Researcher: The target is a cystatin domain-containing protein from a flowering plant: MLITLTTLITLLSILSTQSCGRVLVGGKMEISEVKTNMQVQELGKFSVEEYNKGIIMRLNGGDGEEELKFVEVMKAQYQVVAGLKYYLEISAMQNGIHKVFNSIVVVKPWLHSKNLLNFGPLSSNFE

The starting design is an antibody Fv: VH: QVELVQSGAEVKKPGESLKISCKGSGYTFTSYVIGWVRQAPGKGLEWMGEIYLGKSVIEYSPSFQGQVTISADKSISTAYLQWSSLKASDTAMYYCARRRGTYTPFQYWGQGTLVTVSS VL: DIALTQPASVSGSPGQSITISCTGTSSDDELGNYVSWYQQHPGKAPKLMIYEVSNRPSGVSNRFSGSKSGNTASLTISGLQAEDEADYYCSSFDFSIYARVFGGGTKLTVL

Modelled complex:
């Protein structure tokens, strides 16, 4: 009960700091002015850092993966679940080339936790 | 030309130890990851863990952490899967498989090693 | 933790198209872009058919195609042939635990 009230207050405080955005179908809320939203930018950086931890080893030559260098979050949405679930479009450098990635991060402020749920290149699956 | 050749079938009793092998050829062994995949009789595939040989980094599935040991001998291009004390529930086909890159799939597979544990 | 759910079996006649689904089942998980599909004939090792949702490795027939919508990936086999009779497994990477996950497998029967 006390933990539940503290969680609600924390979530309301976090939501009150988000810019008002368009309501999206499916209960996702768009975050406006993401480039100046330092909380969102830190989540994008976290996403890239977690992805890089999954890289086991870079191979010699041109056929291995290289670590991503975070540039910025370009778009963001959030959804209230058992925490805050963020959907980020992230610009990063890989092998000297700008690329765009999607990430999904869940933040649980009452646990002081962030977890990367998904990360990958922004797909242009036109097959 | 890439080949993964596994050691032969094993018949063991509960409590015995076992080490099975996966020898790679046709590529630079230390530049890739070798994973181990279990398939119990009539069941699906389960990822057990993997070893990246360039830095000897080992990852285990949470389901198999502490149950098996993954290792390698770079000098003979061989990865190993090892049990200190087998159980009847360890009866399964065990595959090794090779991947490259951080999130890539397993493209090359060994022929499998059938392990049968029965009293 | 992501669990991948596949139908236990599907069937089709030669020349038909069939689709095998693979759905993430945890409420907080979404299926990512590192989805792969493997074909396994009895007594044989698995063979990679599709990677990164929709890409075919060299040597895989263009009768095999992959897609993803929401939290469900699909493998579609067009022009079904007798040799397509096999077990099919989807696989993905679970970033929350840094582990690879396989679906339970789908037995395809060609009638």

How does it sit on the target?

Modeller: It has no reliable predicted placement. The structures and binding effects described here may be plausible, but they are computed, not measured. HC and LC mark the antibody's heavy and light chains, each numbered sequentially, and the baseline is the best design so far.

Researcher: What happens with HC R100I in CDR-H3 and LC S54N in CDR-L2?

Modeller: Neither original residue has contacts that can be assigned. Predicted affinity is lower, so both swaps are dropped. The mutant's placement is also uncertain, leaving no structural explanation.

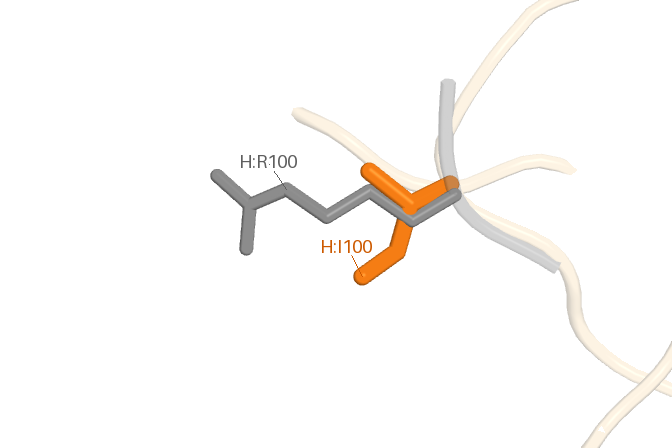
HC R100I, old side chain gray and new orange, with the old binder laid onto the new pose; target residues, otherwise blue, are too distant to appear. Here and below, any dashes link polar atoms that lie close in one sampled model; some don't hold up in repeat predictions, and the text doesn't count them.

Researcher: And LC Y34E, in CDR-L1?

Modeller: The tyrosine's partners are unknown at this stage. The calculation disfavors the mutant, and the baseline stays. An aromatic ring gives way to a negative charge, but without a settled pose the cause is unclear.

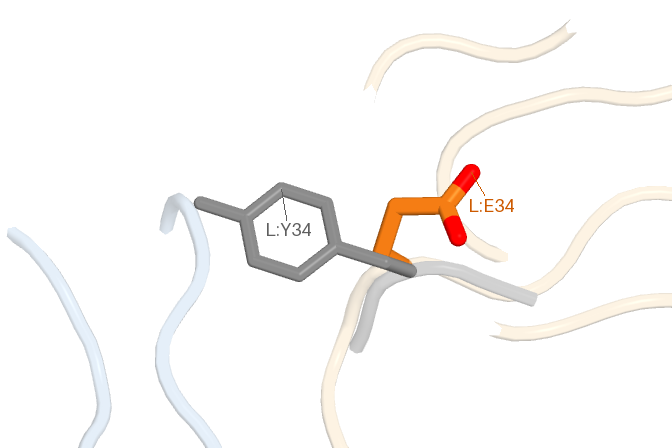
LC Y34E, with the old binder laid onto the new pose and no target residue near enough to draw.

Researcher: What about HC E50A in CDR-H2 with LC S54T?

Modeller: Again, the old contacts are undefined. This mutant is more likely to bind, by the model, and becomes the baseline. A credible pose emerges, yet neither new residue touches the target consistently. Contacts don't explain the gain, and neither swap can take sole credit.

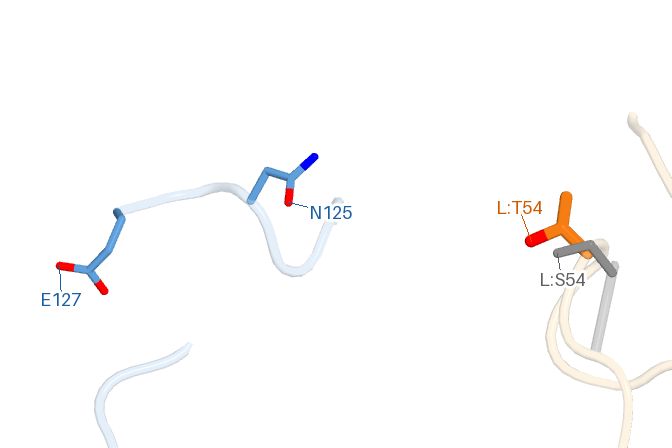
LC S54T, shown with target Asn125 and Glu127.

Researcher: How does HC R100E fare with LC F95Y?

Modeller: HC Arg100 hydrogen-bonds to the backbone of target Asp63 and rests against Gly64. LC Phe95, in CDR-L3, lies along the target strand from Leu116 to Phe119. Predicted affinity is far lower, and neither swap is kept. The pose becomes uncertain again. An acid near target Asp63 or a buried hydroxyl against the strand could be costly, but their effects can't be separated.

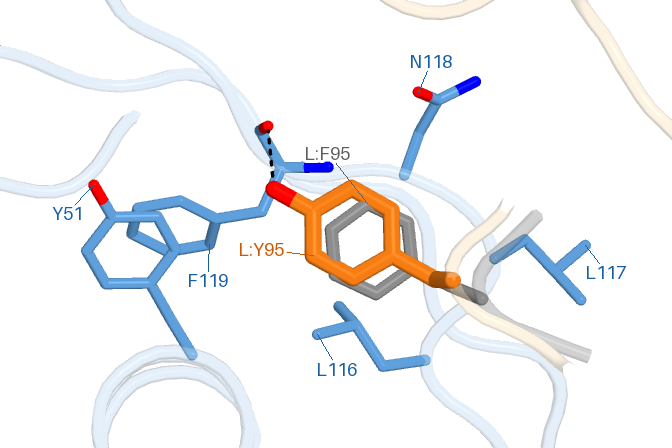
LC F95Y, with target Tyr51 and Leu116 through Phe119.

Researcher: Suppose two tyrosines become phenylalanines, HC Y103F and LC Y34F?

Modeller: HC Tyr103 leans on target Tyr51, in the helix, and hydrogen-bonds to its backbone. LC Tyr34 touches target Tyr51, Gly120 and Pro121. The pair is strongly disfavored by the calculation, so both tyrosines stay. No dependable pose remains. Only hydroxyls are removed, suggesting that at least one helps position the antibody.

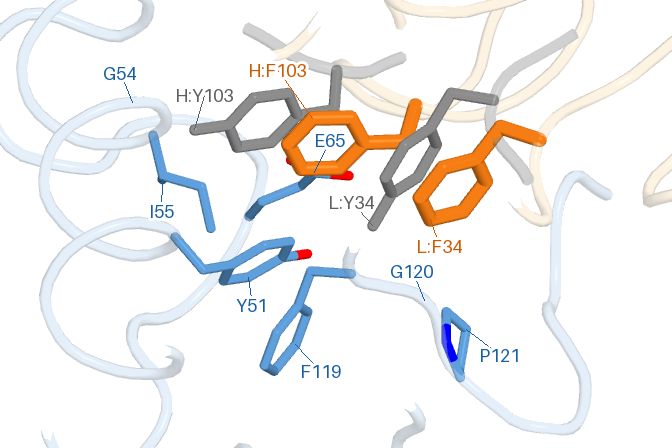
LC Y34F and HC Y103F, with target residues including Tyr51, Gly54, Gly120 and Pro121.

Researcher: What does LC Y98R do?

Modeller: LC Tyr98, in CDR-L3, hydrogen-bonds to the backbone of target Glu50 and Gly54 and sits against that glycine. Predicted affinity is higher with arginine, which joins the baseline. It keeps the Glu50 backbone bond, while LC Glu30 gains packing against target Lys85. A positive side chain probably suits the helix around acidic Glu50.

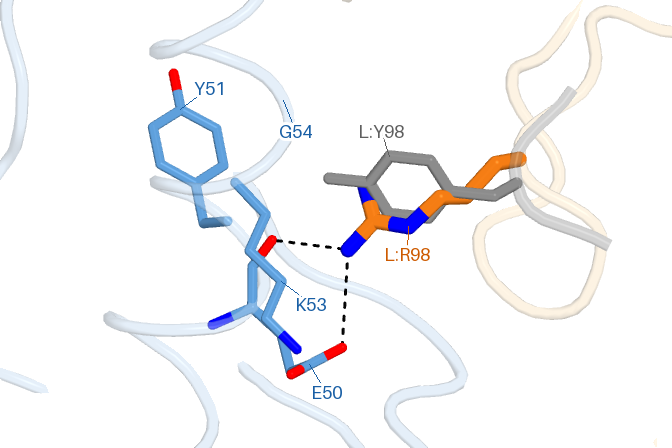
LC Y98R beside target Glu50, Tyr51, Lys53 and Gly54.

Researcher: And HC E59D together with LC V53L?

Modeller: These residues, in CDR-H2 and CDR-L2, have no lasting target contact. Predicted affinity is about the same, and the baseline stands. The replacements don't engage either. LC Phe95 gains packing with target Tyr51 and Leu117 as LC Glu30 loses it with target Lys85. Such conservative swaps outside the contact surface seem to matter little.

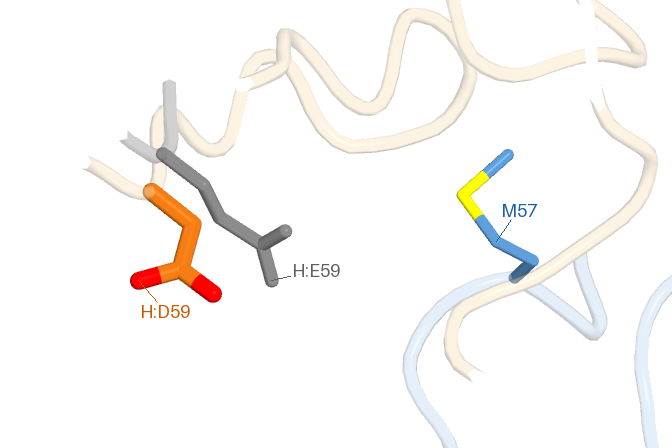
HC E59D, shown with target Met57.

Researcher: What about HC R100V plus HC Y103E?

Modeller: HC Arg100 bonds to the backbone of target Asp63. HC Tyr103 bonds to that of target Tyr51 and covers Tyr51, Gly54 and Ile55. By the model, this mutant is much less likely to bind, and it is discarded. The pose shifts, neither new residue holds a contact, and HC Thr102 and LC Arg98 lose their bonds to the helix backbone. Removing the tyrosine may unseat the loop, though this pair doesn't isolate it.

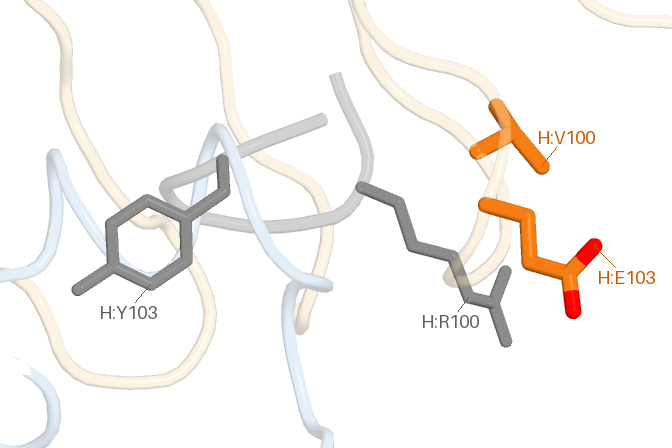
HC Y103E and HC R100V, with the old binder laid onto the new pose and no target residue within drawing range.

Researcher: Does shortening an acid, LC E30D, matter?

Modeller: LC Glu30, in CDR-L1, forms a salt bridge with target Lys85 and lies against it and Ile104. The calculation has no real preference, so glutamate stays. Aspartate keeps the Ile104 contact and loses the bridge, while its backbone bonds to target Asn118, which may compensate.

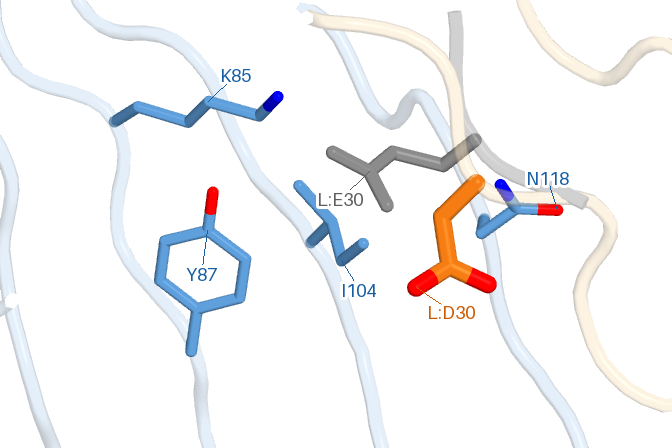
LC E30D among target Lys85, Tyr87, Ile104 and Asn118.

Researcher: What about HC R100N alone?

Modeller: The arginine has its backbone bond to target Asp63. The mutant is about as likely to bind, by the model, and isn't adopted. Asparagine only grazes target Asp63 and Gly64, while the backbone of HC Thr104 gains a bond to target Glu65. A positive charge here therefore looks dispensable.

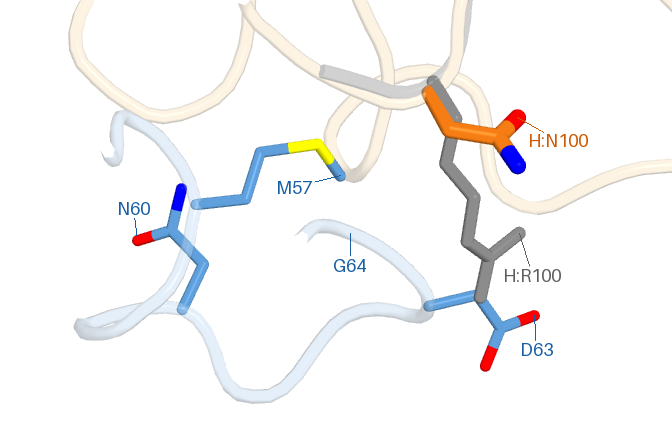
HC R100N, with target Met57, Asn60, Asp63 and Gly64.

Researcher: And HC Y103F alone?

Modeller: The tyrosine lies over target Tyr51, Gly54 and Ile55, bonded to the Tyr51 backbone. Predicted affinity is far lower, so the baseline holds. Phenylalanine retains only the packing against Tyr51, and LC Glu30 loses its salt bridge and packing with target Lys85. This swap isolates the hydroxyl. Its hydrogen bond probably fixes the ring on the helix and helps align the wider interface.

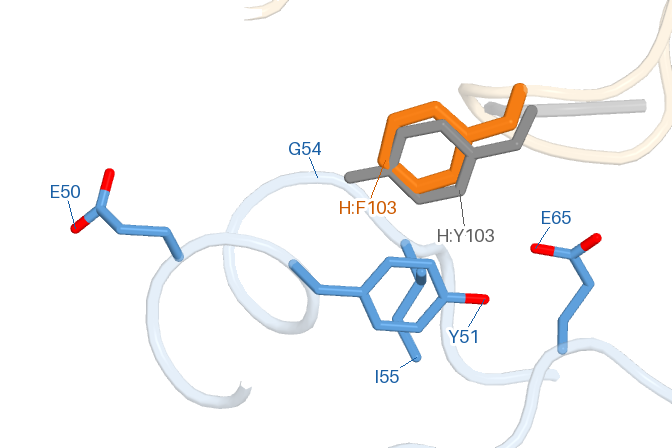
HC Y103F, with target Glu50, Tyr51, Gly54, Ile55 and Glu65.

Researcher: HC A50E restores the starting residue. What follows?

Modeller: The alanine has no regular partner on the target. The calculation favors glutamate, which enters the baseline. It makes no steady contact either, but the pose shifts: HC Thr102 leaves target Gly54, settles against Tyr51 and Ile55, and bonds to Glu65. The effect appears indirect. It also hints that LC S54T drove the earlier paired gain, although the background has since changed.

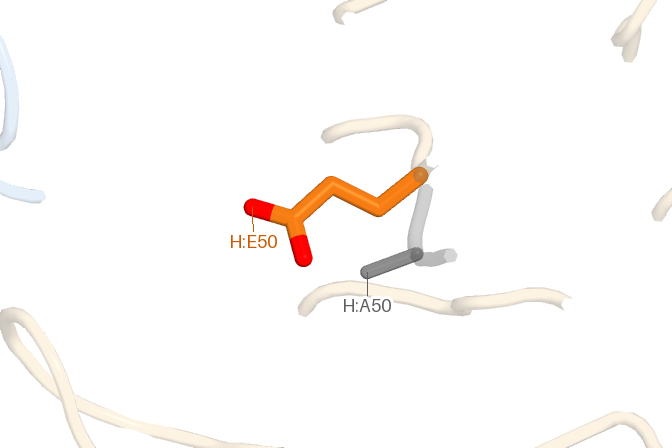
HC A50E, with no target residue close enough to show.

Researcher: What comes of LC D28I?

Modeller: LC Asp28, in CDR-L1, makes a salt bridge with target Lys108. Predicted affinity is essentially unchanged, and aspartate is retained. Isoleucine just brushes target Lys85, Val106 and Leu117. The bridge may be worth little overall, as is common when both charges could otherwise interact with water.

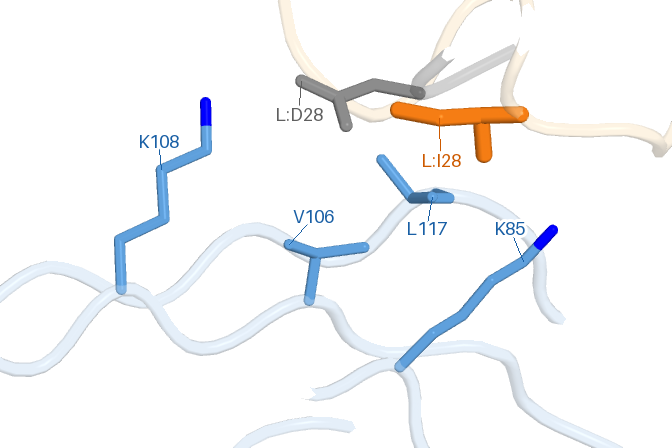
LC D28I, with target Lys85, Val106, Lys108 and Leu117.

Researcher: How about LC Y34R?

Modeller: In this baseline, LC Tyr34 hydrogen-bonds to target Tyr51. The mutant is more likely to bind, by the model, and is carried forward. Arginine bonds to the backbone of target Phe119. HC Tyr103 adds a bond to the target Glu50 backbone, LC Glu30 meets target Leu117, and LC Asn33 meets target Asn125. Bonds are lost between HC Thr102 and target Glu65, and between the CDR-L1 backbone and target Asn118. A long donor reaching the strand backbone plausibly outweighs those losses.

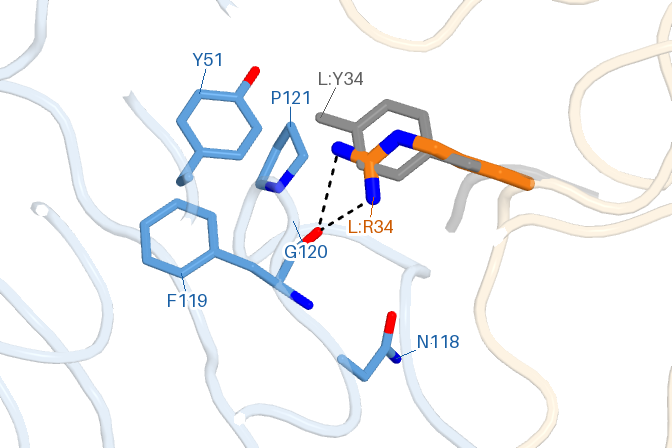
LC Y34R, with target Tyr51 and Asn118 through Pro121.

Researcher: And methionine there, LC R34M?

Modeller: The arginine holds the backbone of target Phe119. Methionine is disfavored by the calculation, so arginine remains. The new side chain only skims target Tyr51 and Phe119, and LC Asn33 loses its bond to target Asn125, although HC Thr102 and LC Glu30 regain bonds to target Glu65 and Asn118, respectively. Length alone seems insufficient without arginine's charge or hydrogen-bond donors. The earlier glutamate offered neither.

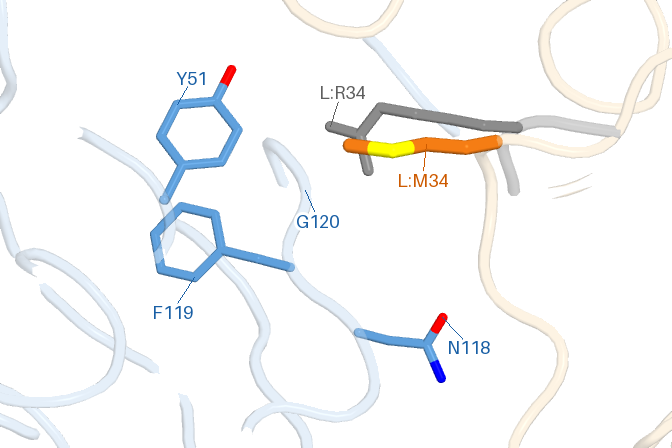
LC R34M, with target Tyr51, Asn118, Phe119 and Gly120.

Researcher: What does HC T30F do in CDR-H1?

Modeller: The threonine scarcely reaches target Leu59. Predicted affinity stays about level, and the swap is left out. Phenylalanine makes the same glancing contact, so its extra surface probably goes unused. Elsewhere, HC Thr102 bonds to target Glu65 and LC Phe95 meets target Leu117, while LC Asn33 loses target Asn125 and LC Arg98 loses a salt bridge to target Glu50.

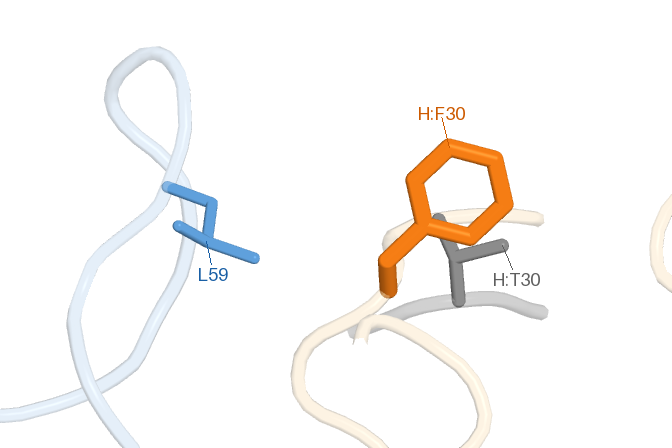
HC T30F beside target Leu59.

Researcher: And LC N33D?

Modeller: LC Asn33, in CDR-L1, rests against target Asn125 and hydrogen-bonds to it. The calculation rates the two designs about equally, leaving the baseline in place. Aspartate makes no persistent contact, LC Arg98 loses its bridge to target Glu50, and LC Phe95 gains target Leu117. The Asn125 contact appears expendable.

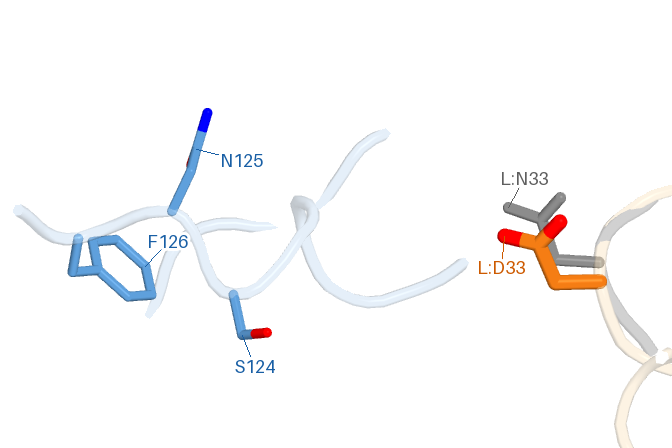
LC N33D, with target Ser124, Asn125 and Phe126.

Researcher: Which design is best overall?

Modeller: The one carrying LC Y34R, S54T and Y98R, with HC Glu50 restored: VH: QVELVQSGAEVKKPGESLKISCKGSGYTFTSYVIGWVRQAPGKGLEWMGEIYLGKSVIEYSPSFQGQVTISADKSISTAYLQWSSLKASDTAMYYCARRRGTYTPFQYWGQGTLVTVSS VL: DIALTQPASVSGSPGQSITISCTGTSSDDELGNRVSWYQQHPGKAPKLMIYEVTNRPSGVSNRFSGSKSGNTASLTISGLQAEDEADYYCSSFDFSIRARVFGGGTKLTVL

Its predicted affinity is far higher than the starting design's, and its interface is modelled with confidence.

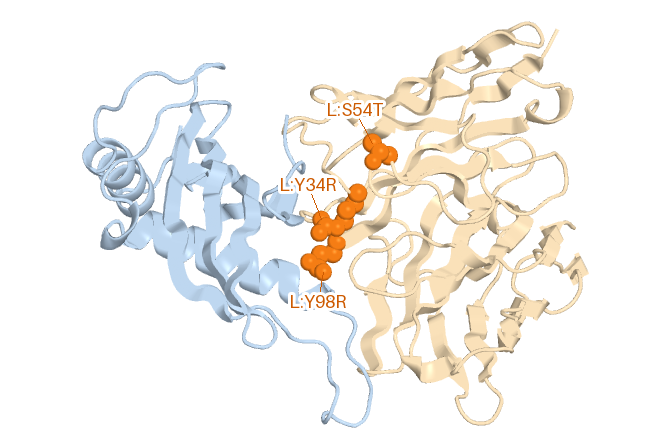
The final complex, target pale blue and binder pale orange, with side chains that differ from the start as orange spheres.

Researcher: So what does this target want from a binder?

Modeller: The predictions favor side chains that hydrogen-bond to its backbone. The clearest case is tyrosine at HC 103, bonding to target Glu50, Tyr51 and Gly54 with its ring against the helix. They also favor arginine at LC 98, which engages both the backbone and charge of target Glu50, and arginine at LC 34, which reaches the target strand at Phe119.

Around these, LC Phe95 lies against target Tyr51, Leu116 and Asn118, and LC Ser96 pairs backbone to backbone with target Leu116. HC Val33, Tyr52 and Thr102 gather around target Ile56. None of these is swapped alone, so their requirements are less certain. HC Glu50 is favored without direct contact, and LC Thr54 may be too.

LC 28, 30 and 33 and HC 30 each tolerate the swap tried, as HC 100 does asparagine, so a visible salt bridge or hydrogen bond need not add predicted affinity. The calculations argue against removing the HC Tyr103 hydroxyl or putting glutamate or methionine at LC 34. Hydrophobic or acidic residues at HC 100 also warrant caution, though they are disfavored only as parts of paired swaps.